Interviewer: What is the target, and where does the binder sit?

Designer: It is a 2Fe-2S ferredoxin from Alphaproteobacteria, a small electron carrier. The binder, an antibody Fv, covers an acidic helix, a cysteine-rich region and neighbouring loops.

Interviewer: The target sequence is: MAHKTPSIHFELTDGSLRTVPAKAGVSLMRHALDNGIPGIPADCGGDCACATCHVHVDPGWFSQLPETTQQESDLLDIVDDLCDVSRLSCQIVVTEDMDGLTVKIPEFYV

The starting heavy chain (HC) and light chain (LC), each numbered sequentially, are: VH: DVQLQESGPGLVKPSQSLSLTCSVTGYSGTGAYIDSWIRQFPGNKLEWMGYITGLGKTKFNPSLKSRFSITRDTSKNQFFLKLNSVTTEDTATYYCTRVDFDINSTAFWGQGTSVTVSS VL: DIQLTQTTSSLSASLGDRVTISCRASQDVGLYFNWYQQKPDGTVKLLIYYISFLHSGVPSRFTASGSGRDYSLAISNLEQEDIATYFCQQYKDTPETFGGGTKLEIK

Here is the predicted structure of the unmutated complex.
């Protein structure tokens, strides 16, 4: 019997919400790119401040995610609009316990 | 197909500097990546030496920090290792790696290059 | 520094067997835990990322699990190509660290 597919929610800069199917083992950034979520650039070129994969995690979800790695912390150092719930979506691999994970696409000011 | 290839001298004399190049080919990723140097000593022990991010920020193993640096040339898709004042204890196989977050945190490894430090 | 211990350095098994390789971390590393295969010629490939996800192209006879500080890699139906040394890795904190390796031989 099919059951409900786990899902991820992206709040866009205009306040609208986009819901996409969750795929375990796939990064949050890849979810956004594969589903056409605006505000996550398709081409970083490897050194365009991966600030462009920056998201604000819903506070309830932020405490449930694994702590950041040192790699992620180093990448976040230069992010504009950094806040207490900032993560890099490329650094979050979606797991089966993340049904309902909600993030906001921050406005990029650079 | 993404390939990493280490190049440089296989023999270095004590007290000299070791310089290695990692060349990345076939990479077409669009996301962030982390480039690292890892070495494997005789007896199979692996040691993470450090990384450089796509933004040029570096982190080094504290055991090497004063002797070790990583630089890069993004236009050539290359990054470099420099290890100063080598001793025989630096004899190892040196690997370069790239972790690409756009491809589900895929880790690509070079084939390794053997470096012997001896007079 | 976070230490990873693979207490078994060498393992001998027969074709078709199932083996389990263990790795214990000195502290919790969250989900930031990988397994690598190093073939006798020195080539290294990612097998498992994020504790339990198979990297693309890895046969389903490889499985992995872990919780807290205890992690394991299991290989079912051993084949000749599985002759390799297996390393665990954590990348939660720097310095990133590896286990000492478990060499698998087929007798």
């Amino acid at each position: 019997m099919a059951h409900k597919t786990p899902s991820i929610h992206f709040e866009l800069t205009d306040g609208s919400l986009r819901t996409v199917p969750a795929k375990a083992g796939v990064s949050l950034m890849r979810h956004a790119l594969d589903n056409g979520i605006p505000g996550i650039p398709a081409d970083c070129g490897g050194d365009c401040a991966c600030a462009t994969c920056h998201v604000h995690v819903d506070p309830g979800w932020f405490s449930q995610l694994p702590e950041t790695t040192q790699q992620e912390s180093d990448l976040l150092d230069i992010v504009d609009d950094l806040c207490d719930v900032s993560r890099l979506s490329c650094q979050i691999v979606v797991t089966e316990d993340m049904d309902g994970l909600t993030v906001k696409i921050p406005e990029f000011y650079v | 197909d993404v390939q990493l290839q280490e190049s440089g001298p296989g023999l270095v004399k004590p007290s000299q500097s070791l310089s290695l190049t990692c060349s990345v080919t076939g990479y077409s990723g669009t996301g962030a990546y982390i480039d690292s140097w890892i070495r494997q000593f005789p007896g199979n022990k692996l040691e993470w030496m450090g990384y450089i991010t796509g933004l040029g920020k570096t982190k080094f193993n504290p055991s090497l920090k004063s002797r070790f640096s990583i630089t890069r040339d993004t236009s050539k898709n290359q990054f470099f290792l420099k290890l100063n004042s080598v001793t025989t204890e630096d004899t190892a196989t040196y690997y370069c790696t790239r972790v690409d977050f756009d491809i589900n945190s895929t880790a690509f490894w070079g084939q390794g290059t053997s470096v012997t430090v001896s007079s | 520094d976070i230490q990873l211990t693979q207490t078994t350095s060498s393992l001998s098994a027969s074709l078709g067997d199932r083996v389990t390789i263990s790795c214990r971390a000195s502290q919790d590393v969250g989900l930031y835990f990988n397994w690598y295969q190093q073939k006798p010629d020195g080539t290294v490939k990612l097998l498992i990322y994020y504790i339990s996800f198979l990297h693309s192209g890895v046969p389903s006879r490889f499985t992995a699990s872990g919780s807290g500080r205890d992690y394991s890699l299991a290989i079912s139906n051993l084949e000749q190509e599985d002759i390799a040394t297996y390393f665990c890795q954590q990348y939660k904190d720097t310095p990133e660290t590896f286990g000492g390796g478990t060499k698998l031989e087929i007798k």

How are mutants judged?

Designer: Every verdict on binding is computed from a predicted structure, and nothing is measured. Each mutant is compared with the parent sequence, the best design so far.

Interviewer: What happens with isoleucine in place of HC Tyr51?

Designer: The tyrosine rests on target Gln71 and hydrogen-bonds to its backbone and to Asp74. The mutation is predicted to be harmless, though it is not kept. Isoleucine loses the hydrogen bonds but still touches Gln71, suggesting that packing matters more here.

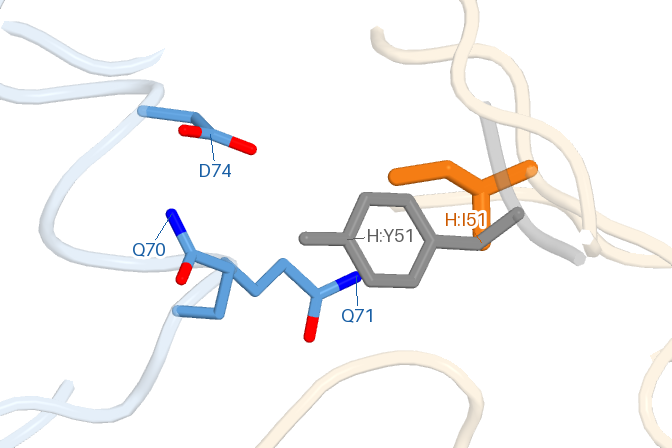
Isoleucine (orange) in place of HC Tyr51 (gray), with target Gln70, Gln71 and Asp74 (blue). The close-ups each come from a single predicted structure, whose polar contacts are dashed; the text goes by what most predictions agree on, which may be fewer bonds.

Interviewer: And arginine in place of LC Tyr32, with tryptophan in place of LC Phe53?

Designer: Tyr32 covers target Pro66, Glu67 and Thr69 and hydrogen-bonds to the Glu67 backbone. Phe53 lies against target Ala24, Gly25 and Thr95. Predicted affinity decreases sharply. No reliable binding orientation emerges, and neither mutation can be singled out.

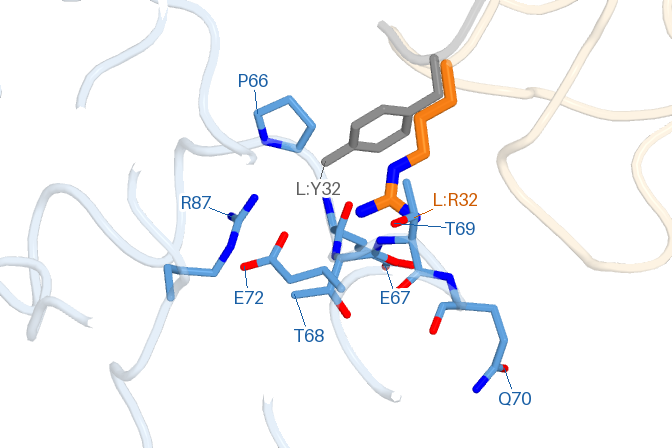
Arginine in place of LC Tyr32, overlaid on the parent pose near target Pro66, Glu67 and Thr69.

Interviewer: What about serine in place of HC Tyr51?

Designer: This again removes the ring beside target Gln71 and Asp74, and it is predicted to impair binding severely. The modelled complex is uncertain, but since isoleucine is tolerated, serine is probably too small and polar to fill the space.

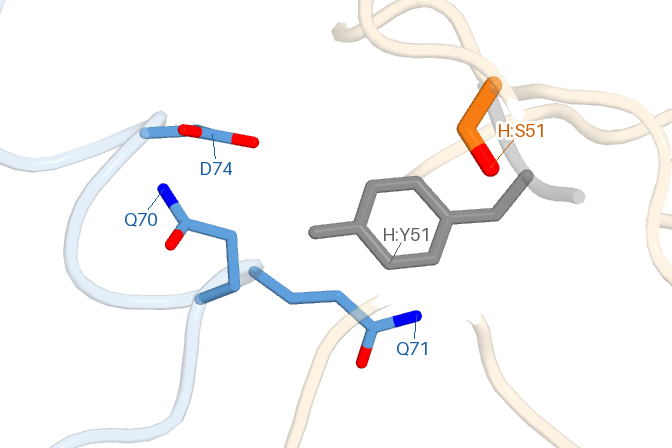
Serine in place of HC Tyr51, with target Gln70, Gln71 and Asp74.

Interviewer: Glycine in place of LC Phe53?

Designer: That takes away the side chain covering target Ala24, Gly25 and Thr95, and predicted affinity decreases. The binder cannot be placed with confidence, so lost packing is only a plausible explanation.

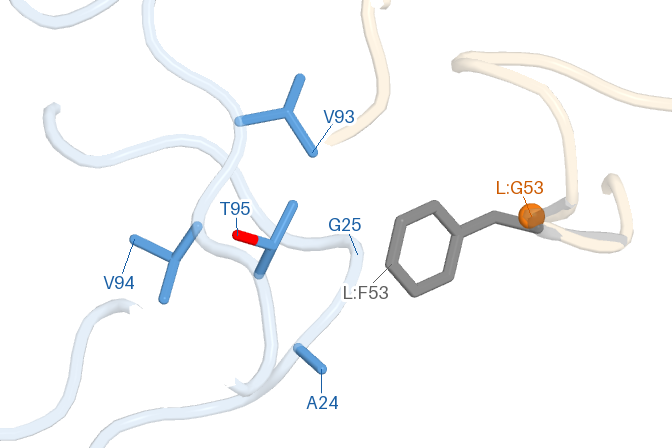
Glycine in place of LC Phe53, overlaid on the parent pose near target Ala24, Gly25 and Thr95.

Interviewer: How does glutamate fare in place of LC Tyr32?

Designer: The tyrosine spans target Pro66, Glu67 and Thr69, and this replacement is predicted to be harmful. The new contacts are unclear, but glutamate lacks a flat packing face and may be repelled by Glu67.

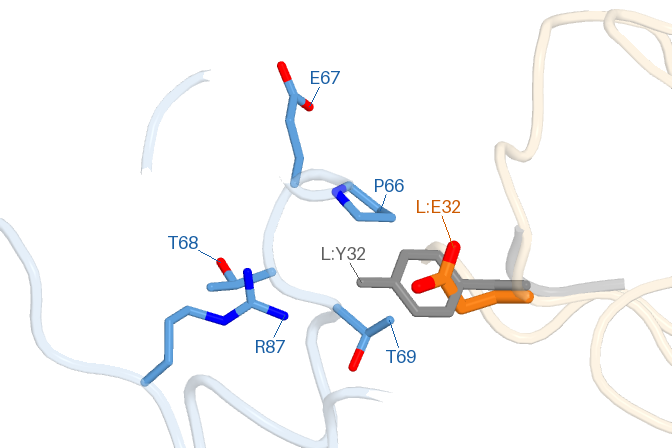
Glutamate in place of LC Tyr32, with target Pro66, Glu67 and Thr69.

Interviewer: And tyrosine in place of LC Lys92?

Designer: The lysine forms a salt bridge with target Glu67 and hydrogen bonds with the backbone at Thr68 and Gln70. There is a large decrease in predicted affinity, with no dependable pose. Losing the positive charge beside Glu67 may contribute.

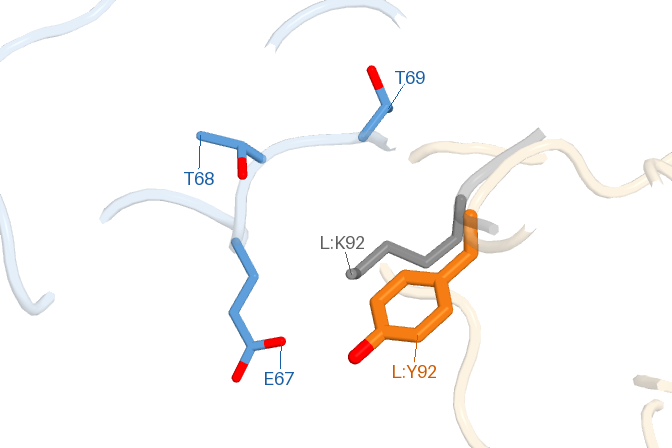
Tyrosine in place of LC Lys92, overlaid on the parent pose near target Glu67, Thr68 and Thr69.

Interviewer: What about serine in place of HC Thr30, plus arginine in place of LC Phe53?

Designer: Thr30 touches target Ala42 and Asp43, hydrogen-bonding to the Ala42 backbone, while Phe53 covers the patch around target Gly25. The pair is predicted to be very harmful, and the docking is unresolved. Both mutations remove nonpolar surface, so either could be responsible.

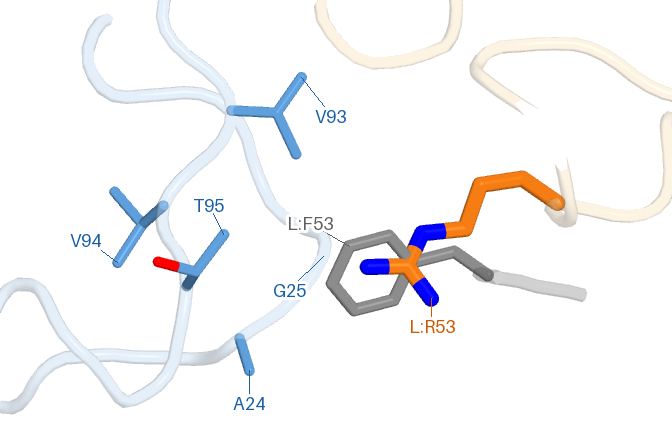
Arginine in place of LC Phe53, with target Ala24, Gly25 and Thr95.

Interviewer: Arginine in place of HC Lys59?

Designer: The lysine lies along target Gln70 and pairs with Asp74. Predicted affinity increases greatly, and this mutant becomes the parent sequence. Arginine keeps both contacts, while HC Asn104 gains a hydrogen bond to the target Gly25 backbone. Arginine's broad, flat charged group may suit the carboxylate better, though the contacts alone do not explain so large a gain.

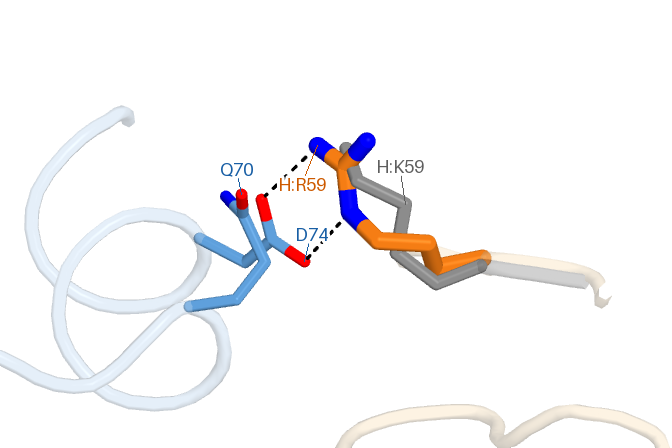
Arginine in place of HC Lys59, with target Gln70 and Asp74.

Interviewer: What does phenylalanine do in place of HC Tyr33?

Designer: The tyrosine has no consistent contact with the target. Predicted affinity is essentially unchanged, and the parent sequence stays. Phenylalanine has no steady partner either, so the hydroxyl seems dispensable.

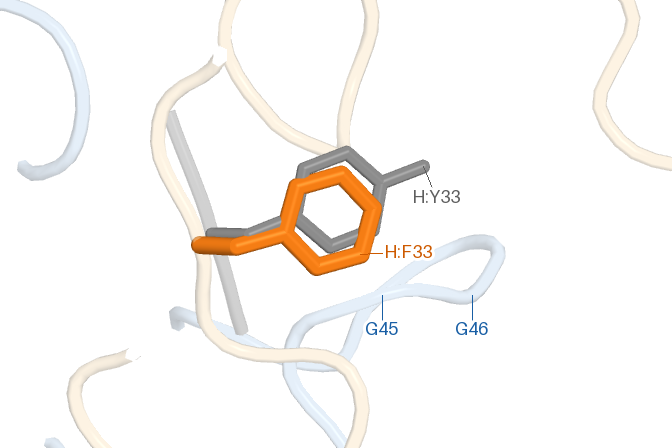
Phenylalanine in place of HC Tyr33, with target Gly45 and Gly46.

Interviewer: And isoleucine in place of LC Phe53, with glycine in place of LC Tyr91?

Designer: Phe53 meets target Ala24, Gly25 and Thr95, and Tyr91 leans on target Thr69. Together the mutations are predicted to impair binding. Isoleucine reaches only Gly25, and glycine hardly grazes Thr69. Thinner packing at either site could account for the loss.

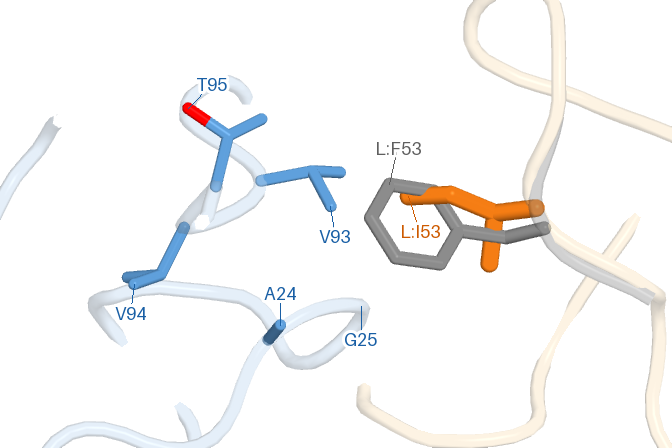
Isoleucine in place of LC Phe53, with target Ala24, Gly25 and Thr95.

Interviewer: How about arginine in place of HC Tyr51?

Designer: In this parent sequence, the tyrosine packs against and hydrogen-bonds with target Gln71 and Asp74. Predicted affinity decreases. Arginine forms a salt bridge with Asp74 but leaves Gln71, and HC Thr53 loses target Leu75. Taken with isoleucine and serine, this suggests that the position needs hydrophobic bulk more than charge.

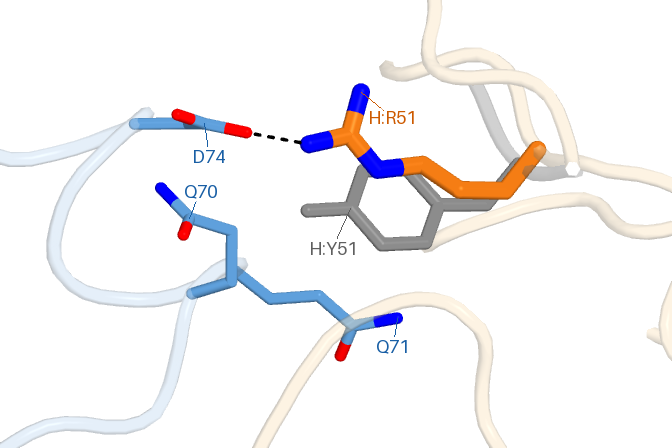
Arginine in place of HC Tyr51, with target Gln70, Gln71 and Asp74.

Interviewer: Valine in place of LC Phe53, together with tryptophan in place of LC Tyr91?

Designer: The original rings cover the target's Gly25 patch and Thr69, respectively. This combination is predicted to impair binding greatly. Tryptophan touches target Thr69 and Gln71, but valine only brushes Gly25, and LC Tyr50 loses target Thr95. Valine may be too short, although the larger tryptophan could also disturb the fit.

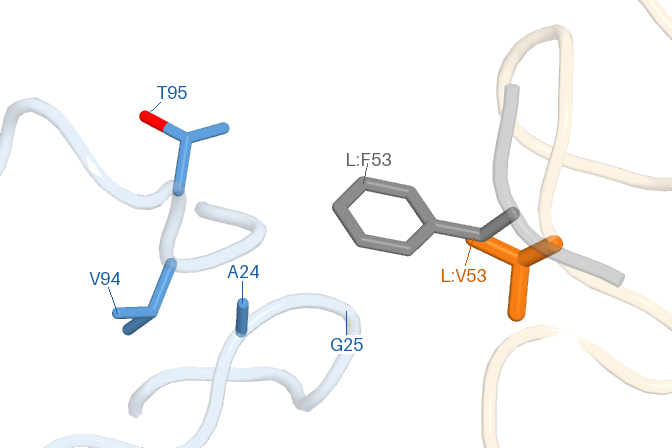
Valine in place of LC Phe53, with target Ala24, Gly25 and Thr95.

Interviewer: What about asparagine in place of LC Tyr32 and arginine in place of LC Lys92?

Designer: Both original residues engage target Glu67, with the tyrosine also on Pro66 and Thr69. The mutations are predicted to be harmful. Asparagine retains only Thr69, while arginine preserves the salt bridge but loses the backbone hydrogen bond to target Gln70. The missing ring is a likely cause, though it is not isolated here.

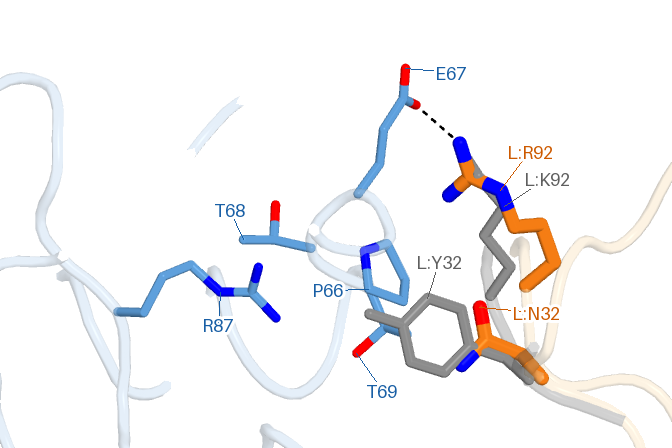
Asparagine in place of LC Tyr32 and arginine in place of LC Lys92, with target Pro66, Glu67 and Thr69.

Interviewer: And phenylalanine in place of HC Leu55, with arginine in place of LC Tyr32?

Designer: Leu55 touches target Ile78, and Tyr32 sits on the target loop from Pro66 to Thr69. Predicted affinity decreases steeply. Phenylalanine keeps Ile78 and adds target Ala51, while arginine leaves the loop to pair with target Asp74 and Asp77. LC Leu31 also loses Pro66. The binder appears to shift, and the new salt bridges may not repay the lost packing.

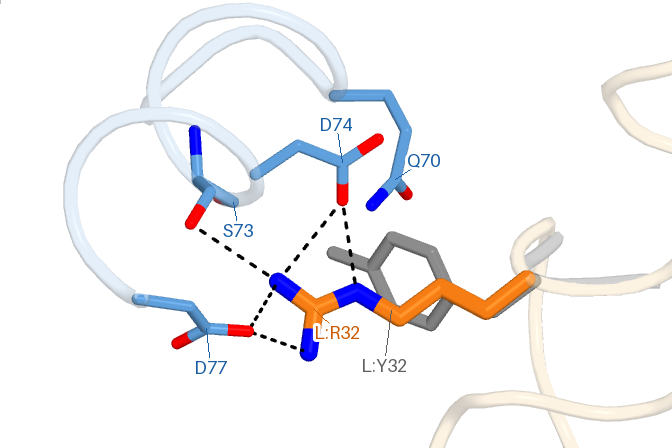
Arginine in place of LC Tyr32 near target Asp74 and Asp77, with the parent binder overlaid on the new pose.

Interviewer: What about leucine in place of HC Ala32, with alanine in place of HC Ser105?

Designer: Ala32 only skims target Cys50, as Ser105 does target Cys90. The pair is predicted to be very helpful, and both join HC Arg59 in the parent sequence. Leucine nestles against target Cys48, Cys53 and Cys90, while the new alanine has no lasting contact. HC Phe101 and Asp102 also gain backbone hydrogen bonds to target Ser27. Leucine plausibly fills a hydrophobic gap, but alanine may help its own loop settle, so the credit belongs to the pair.

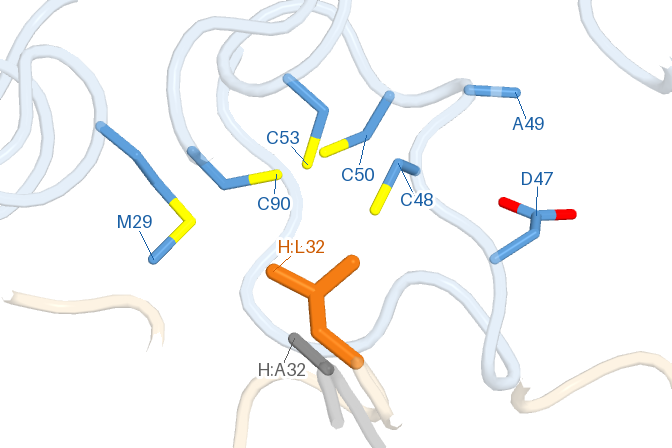
Leucine in place of HC Ala32, with target Cys48, Cys50, Cys53 and Cys90.

Interviewer: And valine in place of HC Phe101, with phenylalanine in place of HC Asp102?

Designer: Phe101 presses on target Leu75 and Cys90, and Asp102 forms a salt bridge with target Arg30. Predicted affinity decreases. Both positions keep their bonds to target Ser27. Valine touches target Met29 and Cys90, and phenylalanine meets Met29, Arg30 and Leu33. That packing probably fails to make up for losing the salt bridge and the Leu75 contact.

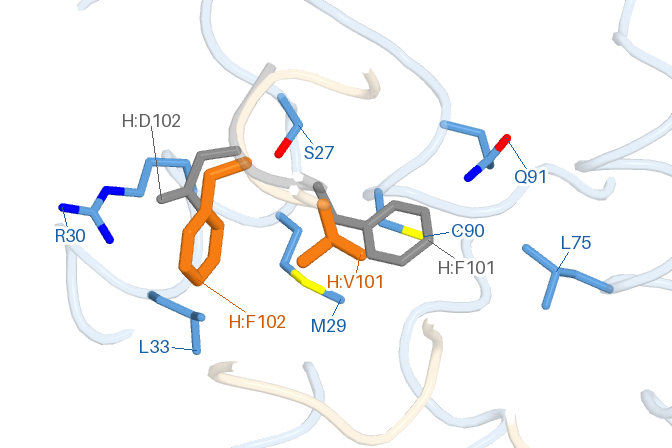
Valine in place of HC Phe101 and phenylalanine in place of HC Asp102, with target Met29, Arg30, Leu75 and Cys90.

Interviewer: Which design comes out best overall?

Designer: The predictions favor the one carrying HC Leu32, Arg59 and Ala105, with the LC unchanged: VH: DVQLQESGPGLVKPSQSLSLTCSVTGYSGTGLYIDSWIRQFPGNKLEWMGYITGLGKTRFNPSLKSRFSITRDTSKNQFFLKLNSVTTEDTATYYCTRVDFDINATAFWGQGTSVTVSS VL: DIQLTQTTSSLSASLGDRVTISCRASQDVGLYFNWYQQKPDGTVKLLIYYISFLHSGVPSRFTASGSGRDYSLAISNLEQEDIATYFCQQYKDTPETFGGGTKLEIK

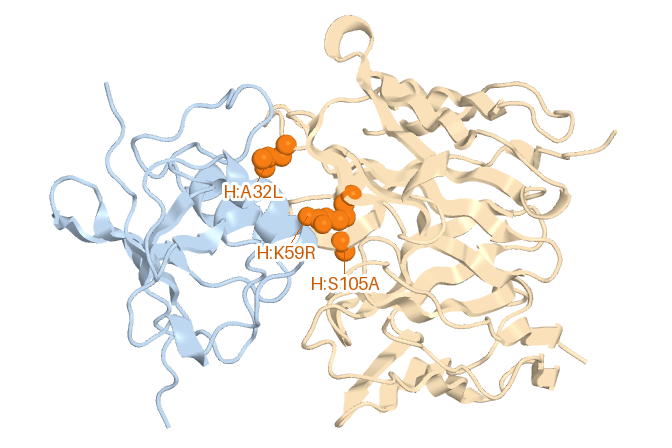
The final complex, with the target pale blue, the binder pale orange and the mutated side chains as orange spheres.

Interviewer: So what does this target want from a binder?

Designer: The predictions favor matched charges around close packing. On the target's acidic helix, that means arginine at HC 59 facing Asp74, with HC Lys57 alongside, and tyrosine or isoleucine at HC 51 against Gln71. At the target's cysteines, they favor leucine at HC 32, accompanied by alanine at HC 105. They also favor keeping HC Phe101 on target Leu75 and Cys90, HC Asp102 opposite target Arg30, and LC Lys92 opposite target Glu67. The rings of LC Tyr32 and Phe53 are best left on the target's Pro66 and Gly25 loops, since every mutant replacing either has lower predicted affinity.

The predictions argue against serine or arginine at HC 51, glutamate at LC 32, glycine at LC 53 and tyrosine at LC 92. Even on this acidic surface, they disfavor trading a well-packed ring for an extra salt bridge.